User: The target is a PIN domain protein from Nitratifractor sp., and the residue that stands out at its site is a lysine, a lone positive charge among leucines. The binder is a 91-residue helical minibinder.
Target sequence: MKVFVDTNIFIDILLDRENFSKNAVLIYKLCENNMLDGYVAPITINNIYYICRKAKHIDDIKEYLADIANIFTVAIMDSNSVRKANKYNINDYEDALQYAIAIQSNCEILITRNTKDFKQLSKIKVLTPEDFLALL
Starting binder sequence: MSEWEERLEELFEKFENGEFTADDLQRMAMLAALMLIEAEEDGGDEGIEEQREEFLSVVRKHKPNGSEETVDRLERIFEKAYEAIVARASQ

Co-folded model of the target and the binder:
């Protein structure tokens, strides 16, 4: 099963965000143990670094990014990704790019904390970590 | 009883009733993996082995109500998840 993982899931893990980190860690570990085929956008790598650098030591962030690159497939982003992202009615442009990349990579599920941003789109199933785990 | 164990019991019932699907097999594999991950966090290598023995005990308990083939399939699913976790932990 190919799952695309949103930037906010990785940030919830690294910052150990109360109420969110537990289930995000379970998704991460399912990918780590090859129970899920995990995908991540190239822009997610950059955004984790710059969002978390105020709260975490740079060397710890770089180690985390290296682990992500070993566990997840860093998906291809190309001109077609941009063209499709511009057509989706999604207010946050990072979310629009991630949605386009997830579809282009043939992911079955997009896992995110912000399912509301995608509610008008039905090309891919969009779930929170809690909703995904509840389906098991 | 963990939340994963209750869901796994529901899948056992579905299997015994002849309603088991390919998606249910994948769910069972993921639930088994989650149980082993939780056991590793709680008790390391000993926790993994205790959880493995507990799972096999539950599967064997359902043997009188299921076919031998059914029990063998369920044991194989769990052993596959166990091998994945153990292989990952040894790296």
């Amino acid at each position: 099963m190919k799952v695309f993982v949103d930037t906010n899931i990785f940030i919830d893990i690294l910052l150990d965000r109360e109420n969110f980190s537990k289930n995000a860690v379970l998704i991460y570990k399912l990918c780590e143990n090859n129970m899920l085929d995990g995908y991540v956008a190239p822009i997610t790598i950059n955004n984790i670094y710059y969002i978390c650098r105020k709260a975490k030591h740079i060397d710890d962030i770089k180690e985390y990014l290296a682990d992500i690159a070993n566990i997840f497939t860093v998906a291809i982003m190309d001109s077609n990704s941009v063209r499709k992202a511009n057509k989706y009615n999604i207010n946050d442009y990072e979310d629009a790019l991630q949605y386009a990349i997830a579809i282009q990579s043939n992911c079955e599920i997009l896992i995110t904390r912000n399912t509301k941003d995608f509610k008008q789109l039905s090309k891919i199933k969009v779930l929170t970590p809690e909703d995904f785990l509840a389906l098991l | 009883m963990s939340e994963w164990e209750e869901r796994l019991e529901e899948l056992f019932e579905k299997f015994e009733n002849g309603e088991f699907t390919a998606d249910d097999l994948q769910r069972m594999a993921m639930l088994a993996a989650l149980m082993l991950i939780e056991a590793e966090e709680d008790g390391g290598d000993e926790g993994i082995e205790e959880q493995r023995e507990e799972f096999l005990s539950v599967v064997r308990k359902h043997k009188p109500n299921g076919s031998e083939e059914t029990v063998d399939r369920l044991e194989r699913i769990f052993e596959k998840a166990y091998e994945a976790i153990v292989a990952r932990a040894s790296q």
That lysine is Lys29. What faces it at the start?

Reply: The binder's Glu41 forms a salt bridge with it, and Ile37 packs against it. Nearby, binder Leu34 covers target Leu26 and Leu30, Trp4 sits on Leu26, and Ala33 meets Met35. Binder Met30, Leu31 and Arg27 reach the target's tail around Leu136, where Arg7 also hydrogen-bonds to the backbone of Leu133. At the other edge, Arg88 pairs with target Glu32 and Ile85 packs on Asn33. Every structure and every outcome discussed here comes from a structure prediction model, not from an experiment.

User: Take the first variant: phenylalanine in place of Gln26, glutamine in place of Ala29, tyrosine in place of Leu34 and histidine in place of Ile85. Gln26 packs on target Met1, Ala29 only grazes Met35, Leu34 covers Leu26 and Leu30, and Ile85 sits on Asn33. Do these edits favour or disfavour complex formation?

Reply: Disfavoured, by a large predicted margin, so the starting design remains the current lead. The model no longer places the binder with confidence, so there are no new contacts to read. Two greasy residues become more polar, which may contribute, but the four edits can't be separated.

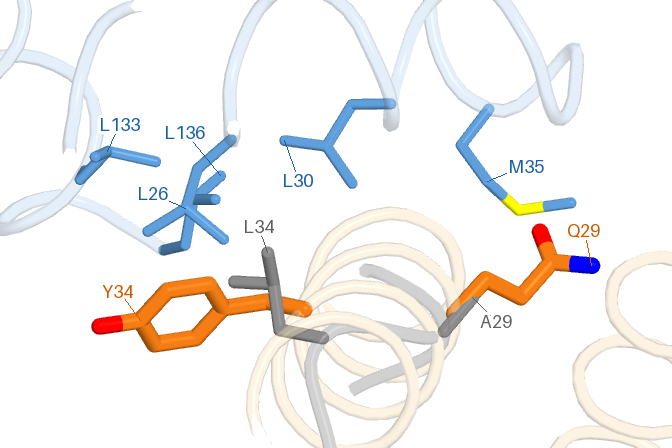
Tyrosine in place of Leu34 and glutamine in place of Ala29, with the old side chains gray, the new ones orange, and target residues such as Leu26, Leu30 and Met35 blue. These views use one predicted model apiece and draw its polar contacts as dashes; the discussion ignores those that don't recur across predictions.

User: Next, arginine in place of Trp4, leucine in place of Arg7 and methionine in place of Ala29. Trp4 packs on target Leu26, Arg7 hydrogen-bonds to the backbone of Leu133 and rests on Ala134, and Ala29 grazes Met35. Would swapping the current lead for this variant improve the hit?

Reply: No, the prediction is a severe setback, and the lead is unchanged. Again the modelled pose is too uncertain to show what the new side chains touch. One plausible factor is that a charge replaces an aromatic ring beside a leucine, while position 7 loses its charge.

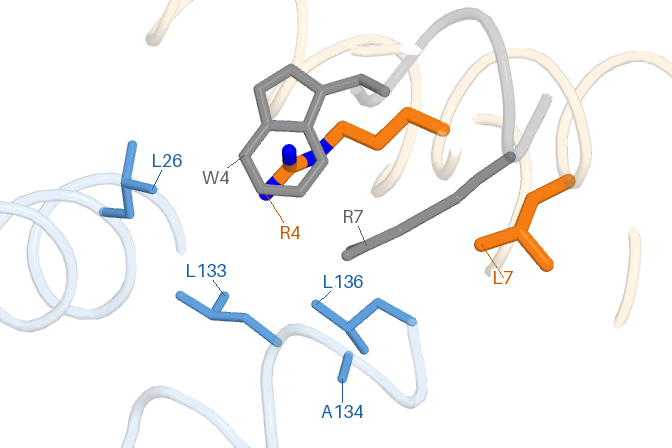
Leucine in place of Arg7 and arginine in place of Trp4, near target Leu26, Leu133, Ala134 and Leu136.

User: Now serine in place of Arg27, glutamate in place of Ala29, arginine in place of Glu50 and proline in place of Glu68. Arg27 hydrogen-bonds to the backbone of target Leu135 and packs on Leu136. Ala29 grazes Met35, and the other two have no steady contact with the target. Does predicted binding drop?

Reply: No, it climbs, and all four edits carry forward into the new current lead. Ser27 still packs on Leu136 but gives up the hydrogen bond, Glu29 grazes Met35 as alanine did, and positions 50 and 68 stay clear of the target. The contacts don't explain the gain, and nothing here shows which edit earns it.

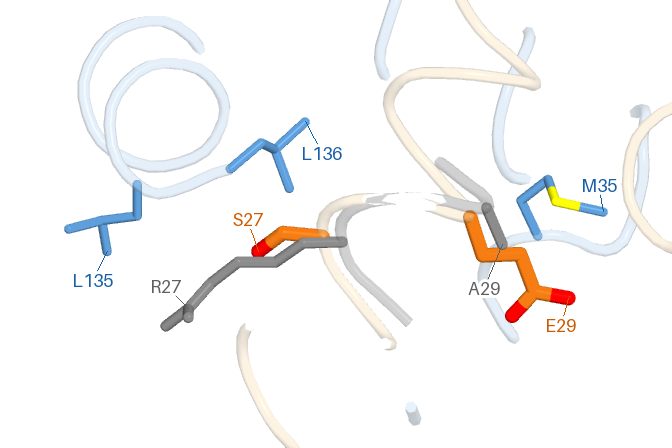
Serine in place of Arg27 and glutamate in place of Ala29, near target Met35, Leu135 and Leu136.

User: On that lead, consider histidine in place of Ile37, lysine in place of Glu41, leucine in place of Ala81 and lysine in place of Arg88. Ile37 packs on target Lys29 and Glu41 bridges to it. Ala81 grazes Met35, while Arg88 now packs on Glu32 and Asn33 and hydrogen-bonds to Asn33. Is complex formation favoured or disfavoured?

Reply: Strongly disfavoured, according to the model, so the lead stays. No dependable pose emerges, and the new contacts are unknown. Lys41 would bring a positive charge toward the target's own lysine, a likely cost, though three other edits come with it.

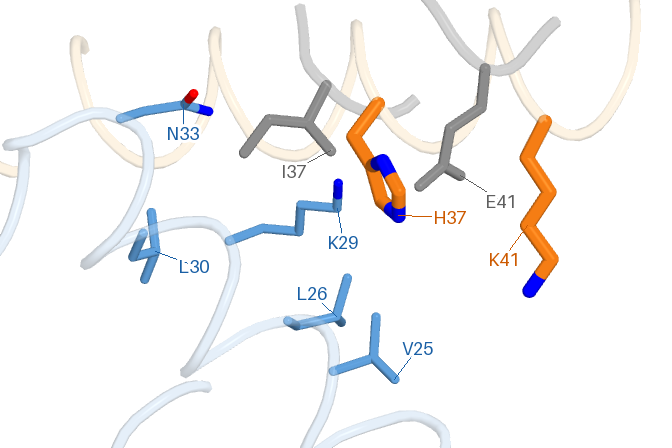
Histidine in place of Ile37 and lysine in place of Glu41, near target Leu26, Lys29, Leu30 and Asn33.

User: What about phenylalanine in place of Ala33, tyrosine in place of Gln51 and arginine in place of Glu75? Ala33 packs on target Met35, and the other two touch nothing steadily. Would this variant be an improvement on the current lead?

Reply: No, a predicted setback, and the lead holds. Phe33 does reach more of the target, packing on Lys29, Leu30, Asn33 and Met35, while positions 51 and 75 remain out of contact. Elsewhere, Met30 loses Phe132, Ile85 loses Asn33 and Arg88 loses Glu32. Those losses may outweigh the larger ring's gains, but the edits come as a set.

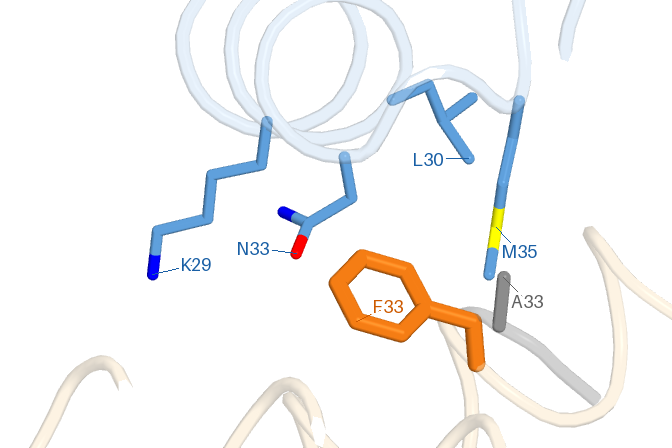
Phenylalanine in place of Ala33, near target Lys29, Leu30, Asn33 and Met35.

User: Then proline in place of Ser27, lysine in place of Glu41, threonine in place of Ile85 and histidine in place of Arg88. In the lead, Ser27 packs on target Leu136, Glu41 bridges to Lys29, Ile85 packs on Asn33, and Arg88 holds Glu32 and Asn33. Judge it: does binding drop?

Reply: Yes, it is predicted to drop, and the lead is kept. Pro27 and Thr85 make only marginal contact with Leu136 and Asn33, Lys41 finds no steady partner, and His88 keeps Glu32 but not Asn33. Met30 also loses Phe132. Losing the opposite charge that faced Lys29 probably hurts, though no single edit can be blamed.

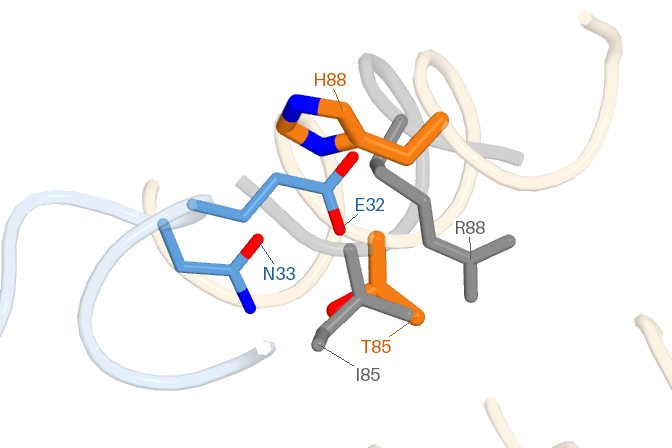
Histidine in place of Arg88 and threonine in place of Ile85, with the old binder laid onto the new pose, near target Glu32 and Asn33.

User: Try aspartate in place of Glu41, leucine in place of Ala84 and leucine in place of Arg88. Glu41 bridges to target Lys29, Ala84 grazes Asn33 and Met35, and Arg88 packs on Glu32 and Asn33 with a hydrogen bond to Asn33. Favoured or disfavoured?

Reply: Disfavoured, with a large predicted loss, so nothing carries forward. Asp41 keeps the salt bridge and Leu84 touches what alanine touched. The visible change is at position 88, where leucine packs on Asn33 alone. An uncharged, nonpolar side chain can't replace arginine's polar contacts, which may matter here.

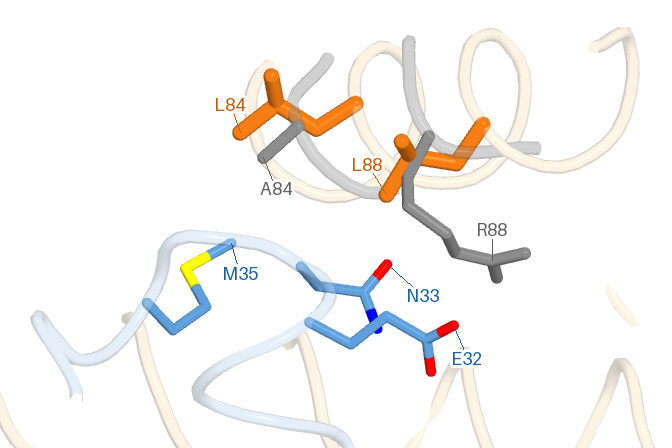
Leucine in place of Arg88 and leucine in place of Ala84, near target Glu32, Asn33 and Met35.

User: Here is a single edit at that position: glutamate in place of Arg88, the residue that packs on target Glu32 and Asn33 and hydrogen-bonds to Asn33. Would swapping it in improve the current lead?

Reply: No, the model has it as a setback, and Arg88 stays. Glu88 still packs on Glu32, but now two negative charges sit close together, and the Asn33 contacts are gone. Trp4 also loses Leu26. Like-charge repulsion is a reasonable inference in this background.

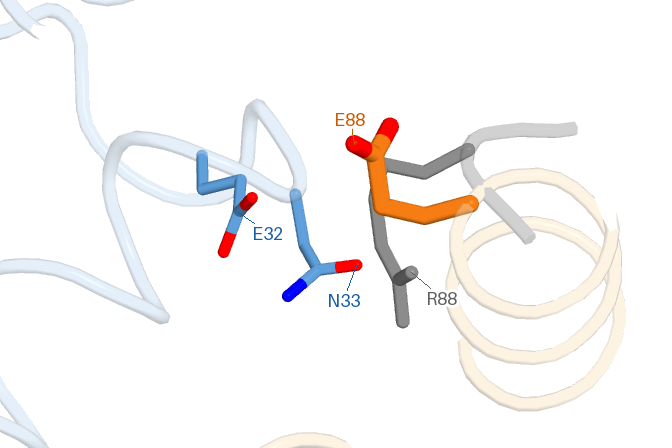
Glutamate in place of Arg88, near target Glu32 and Asn33.

User: Another single edit is leucine in place of Met28, a residue with no steady target contact. Does predicted binding fall?

Reply: Yes, it falls, and Met28 is retained. Leu28 doesn't touch the target either. The recorded difference is elsewhere, where Trp4 no longer packs on target Leu26. The contacts don't say how the edit would cause that.

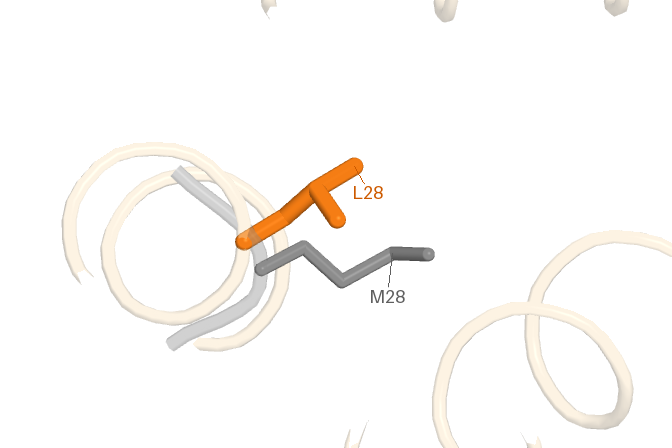
Leucine in place of Met28, with no target residue close enough to be drawn.

User: Now methionine in place of Arg7, alone. The arginine hydrogen-bonds to the backbone of target Leu133. Is complex formation favoured or disfavoured?

Reply: Disfavoured, in the model's ranking, so Arg7 remains. Met7 packs on Leu136 instead, but its side chain can't supply the lost hydrogen bond. That loss is the likeliest reason, since nothing else changes.

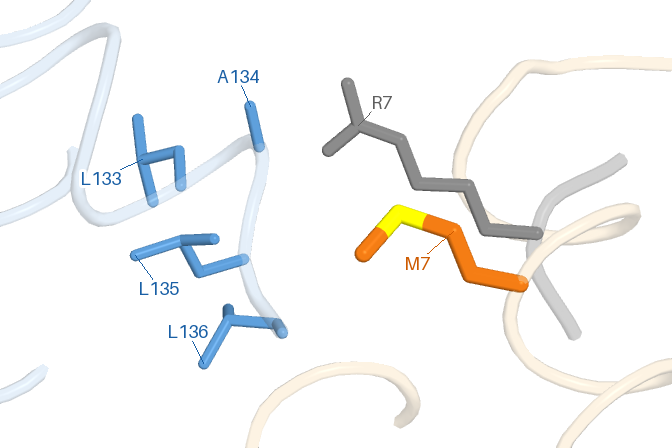
Methionine in place of Arg7, near target Leu133, Ala134, Leu135 and Leu136.

User: Consider tyrosine in place of Ser27, also alone. Ser27 packs on target Leu136. Would this variant be a better hit than the current lead?

Reply: No, it is predicted to be much worse, and Ser27 stays. Tyr27 keeps the packing and even adds a hydrogen bond to the backbone of Leu136, while Met30 loses Phe132. The local contacts look richer, so they don't explain the result. The ring's bulk may be hard to accommodate, but that is only an inference.

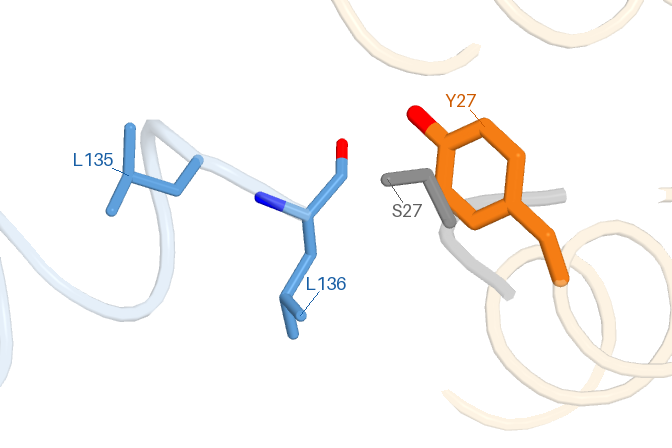
Tyrosine in place of Ser27, near target Leu135 and Leu136.

User: Next, leucine in place of Trp4, methionine in place of Arg7, leucine in place of Met30 and methionine in place of Leu31. Trp4 packs on target Leu26 and Leu133, Arg7 bonds to the backbone of Leu133, Met30 covers Leu36, Phe132 and Leu136, and Leu31 packs on Leu136. Does binding drop?

Reply: Yes, a drop is predicted, and the lead is unchanged. Leu4 and Met7 have no steady contact. Leu30 exchanges Phe132 for Met35, and Met31 still packs on Leu136. Helix 1 loses its grip in this model, perhaps because leucine is smaller than tryptophan and methionine lacks arginine's charge.

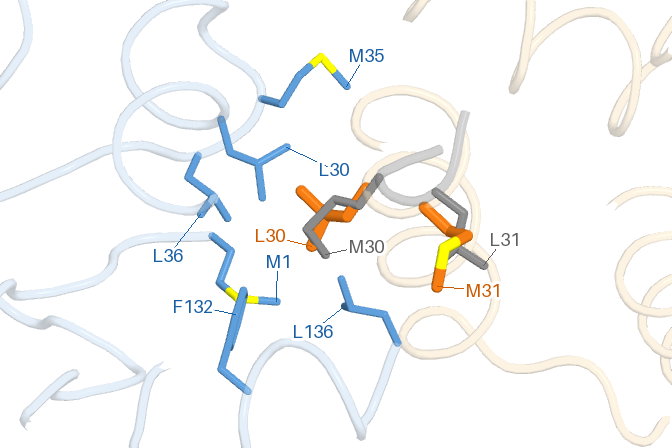
Leucine in place of Met30 and methionine in place of Leu31, near target Met35, Leu36, Phe132 and Leu136.

User: How about methionine in place of Gln26, glycine in place of Ser27 and aspartate in place of Glu41? Gln26 grazes target Met1, Ser27 packs on Leu136 and Glu41 bridges to Lys29. Favoured or disfavoured?

Reply: Disfavoured, by prediction, and none of the three is adopted. Met26 packs more fully on Met1 and Asp41 keeps its bridge, but Gly27 only skims Leu136, and Trp4 loses Leu26. Glycine has no side chain to offer, a possible factor that this set can't isolate.

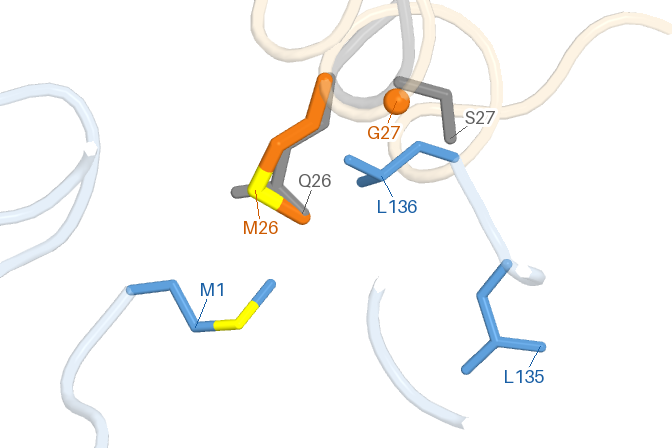
Glycine in place of Ser27 and methionine in place of Gln26, near target Met1, Leu135 and Leu136.

User: Glutamate in place of Arg88 returns, now with phenylalanine in place of Trp4 and leucine in place of Phe20. Trp4 packs on target Leu26 and Leu133, Phe20 touches nothing steadily, and Arg88 holds Glu32 and Asn33. Would this improve on the current lead?

Reply: Yes, a predicted improvement, and all three edits carry forward. Phe4 keeps Leu26 but not Leu133, and Leu20 stays out of contact. Glu88 packs on both Glu32 and Asn33 despite the like charge nearby, and Met30 loses Phe132. The contacts don't account for the gain. Since Glu88 alone fared worse on the earlier lead, its effect seems to depend on its companions.

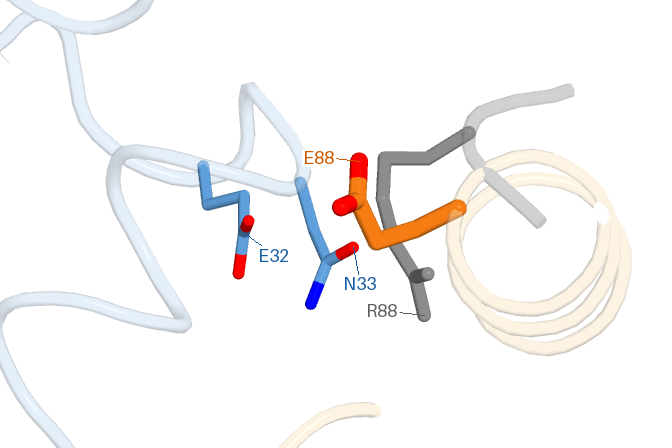
Glutamate in place of Arg88, near target Glu32 and Asn33.

User: Phenylalanine in place of Ala33 also returns, this time alone on the lead with Phe4, Leu20 and Glu88. The alanine packs on target Met35. Does binding drop?

Reply: No, it is predicted to climb, and Phe33 joins the lead. The ring packs on Lys29, Leu30, Asn33 and Met35. Ile37 gains Leu26, and Glu88 now forms a salt bridge with Lys29 and a hydrogen bond to Asn33. In exchange, Glu41 gives up its bridge, Ile85 loses Asn33 and Glu88 no longer packs on Glu32. The larger nonpolar surface is a likely source of the gain.

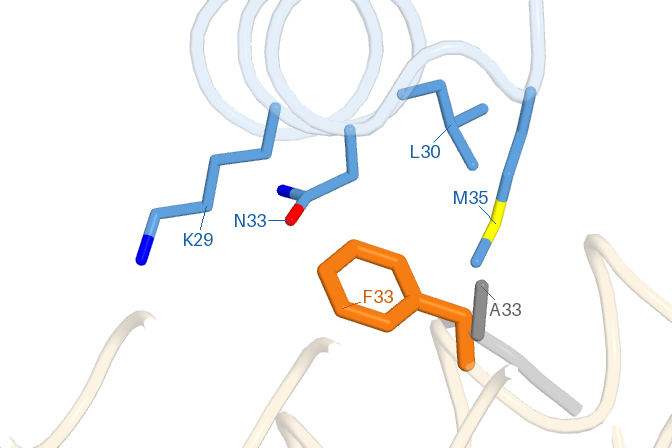
Phenylalanine in place of Ala33, near target Lys29, Leu30, Asn33 and Met35.

User: On that lead, take arginine in place of Leu11, leucine in place of Met30, valine in place of Leu31 and glutamine in place of Glu88. Leu11 grazes target Leu136, Met30 packs on Leu30, Leu36 and Leu136, Leu31 packs on Leu136, and Glu88 bridges to Lys29 and bonds to Asn33. Is complex formation favoured or disfavoured?

Reply: Disfavoured, the model predicts, so the lead stands. Arg11 gains a hydrogen bond to the backbone of Leu136, but Arg7 loses its own there. Leu30 trades Leu30 of the target for Met35, and Val31 still packs on Leu136. Gln88 keeps the Asn33 bond but, being neutral, can't bridge to Lys29. Phe4 also loses Leu26. The lost charge pair may matter, but four edits change together.

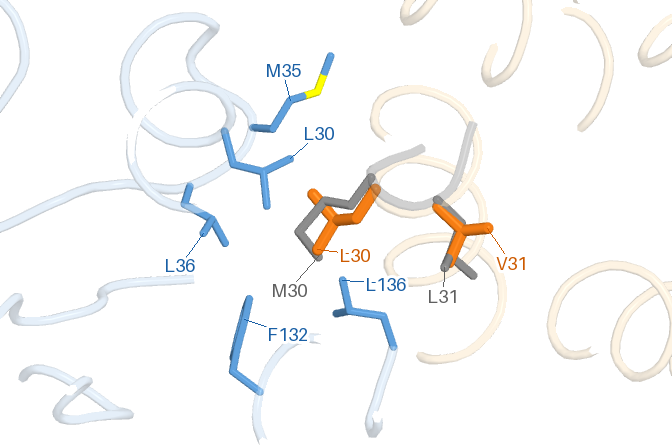
Leucine in place of Met30 and valine in place of Leu31, near target Leu30, Met35, Leu36, Phe132 and Leu136.

User: Which design do the predictions place first overall?

Reply: The one with Phe4, Leu20, Ser27, Glu29, Phe33, Arg50, Pro68 and Glu88, predicted to be far better than the start.
Best design sequence: MSEFEERLEELFEKFENGELTADDLQSMEMLAFLMLIEAEEDGGDEGIERQREEFLSVVRKHKPNGSPETVDRLERIFEKAYEAIVAEASQ

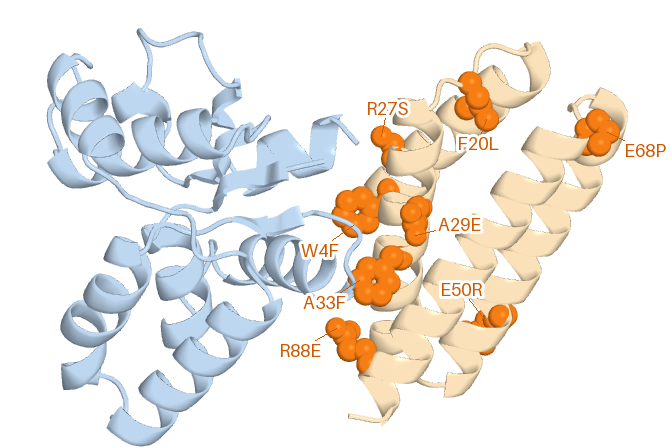
The whole complex, with the target pale blue, the binder pale orange, and the side chains that differ from the start shown as orange spheres.

User: So what does this target want from a binder?

Reply: The predictions favor a greasy helix 2 with charge at its edges. Position 33 suits a phenylalanine over Lys29, Leu30, Asn33 and Met35. That edit wins alone on the later lead, though it sits in a losing set earlier, so background matters. Leu34 and Ile37 cover Leu26, Leu30 and Lys29, and the sets that make them polar do badly. Met30 and Leu31 serve the Leu136 end, where their replacements appear only in losing sets.

Lys29 calls for a negative partner, from Glu41 at first and Glu88 later. Lysine at 41 appears only in losing sets. Glutamate at 88 is conditional: it loses alone, then belongs to a winning set. On helix 1, keep Arg7 for its hydrogen bond to the target's tail, and an aromatic residue at position 4 for Leu26. At 27, keep the small serine, since tyrosine alone is strongly disfavoured there. Finally, leave Met28 alone: even a residue that doesn't touch the target can matter to the prediction.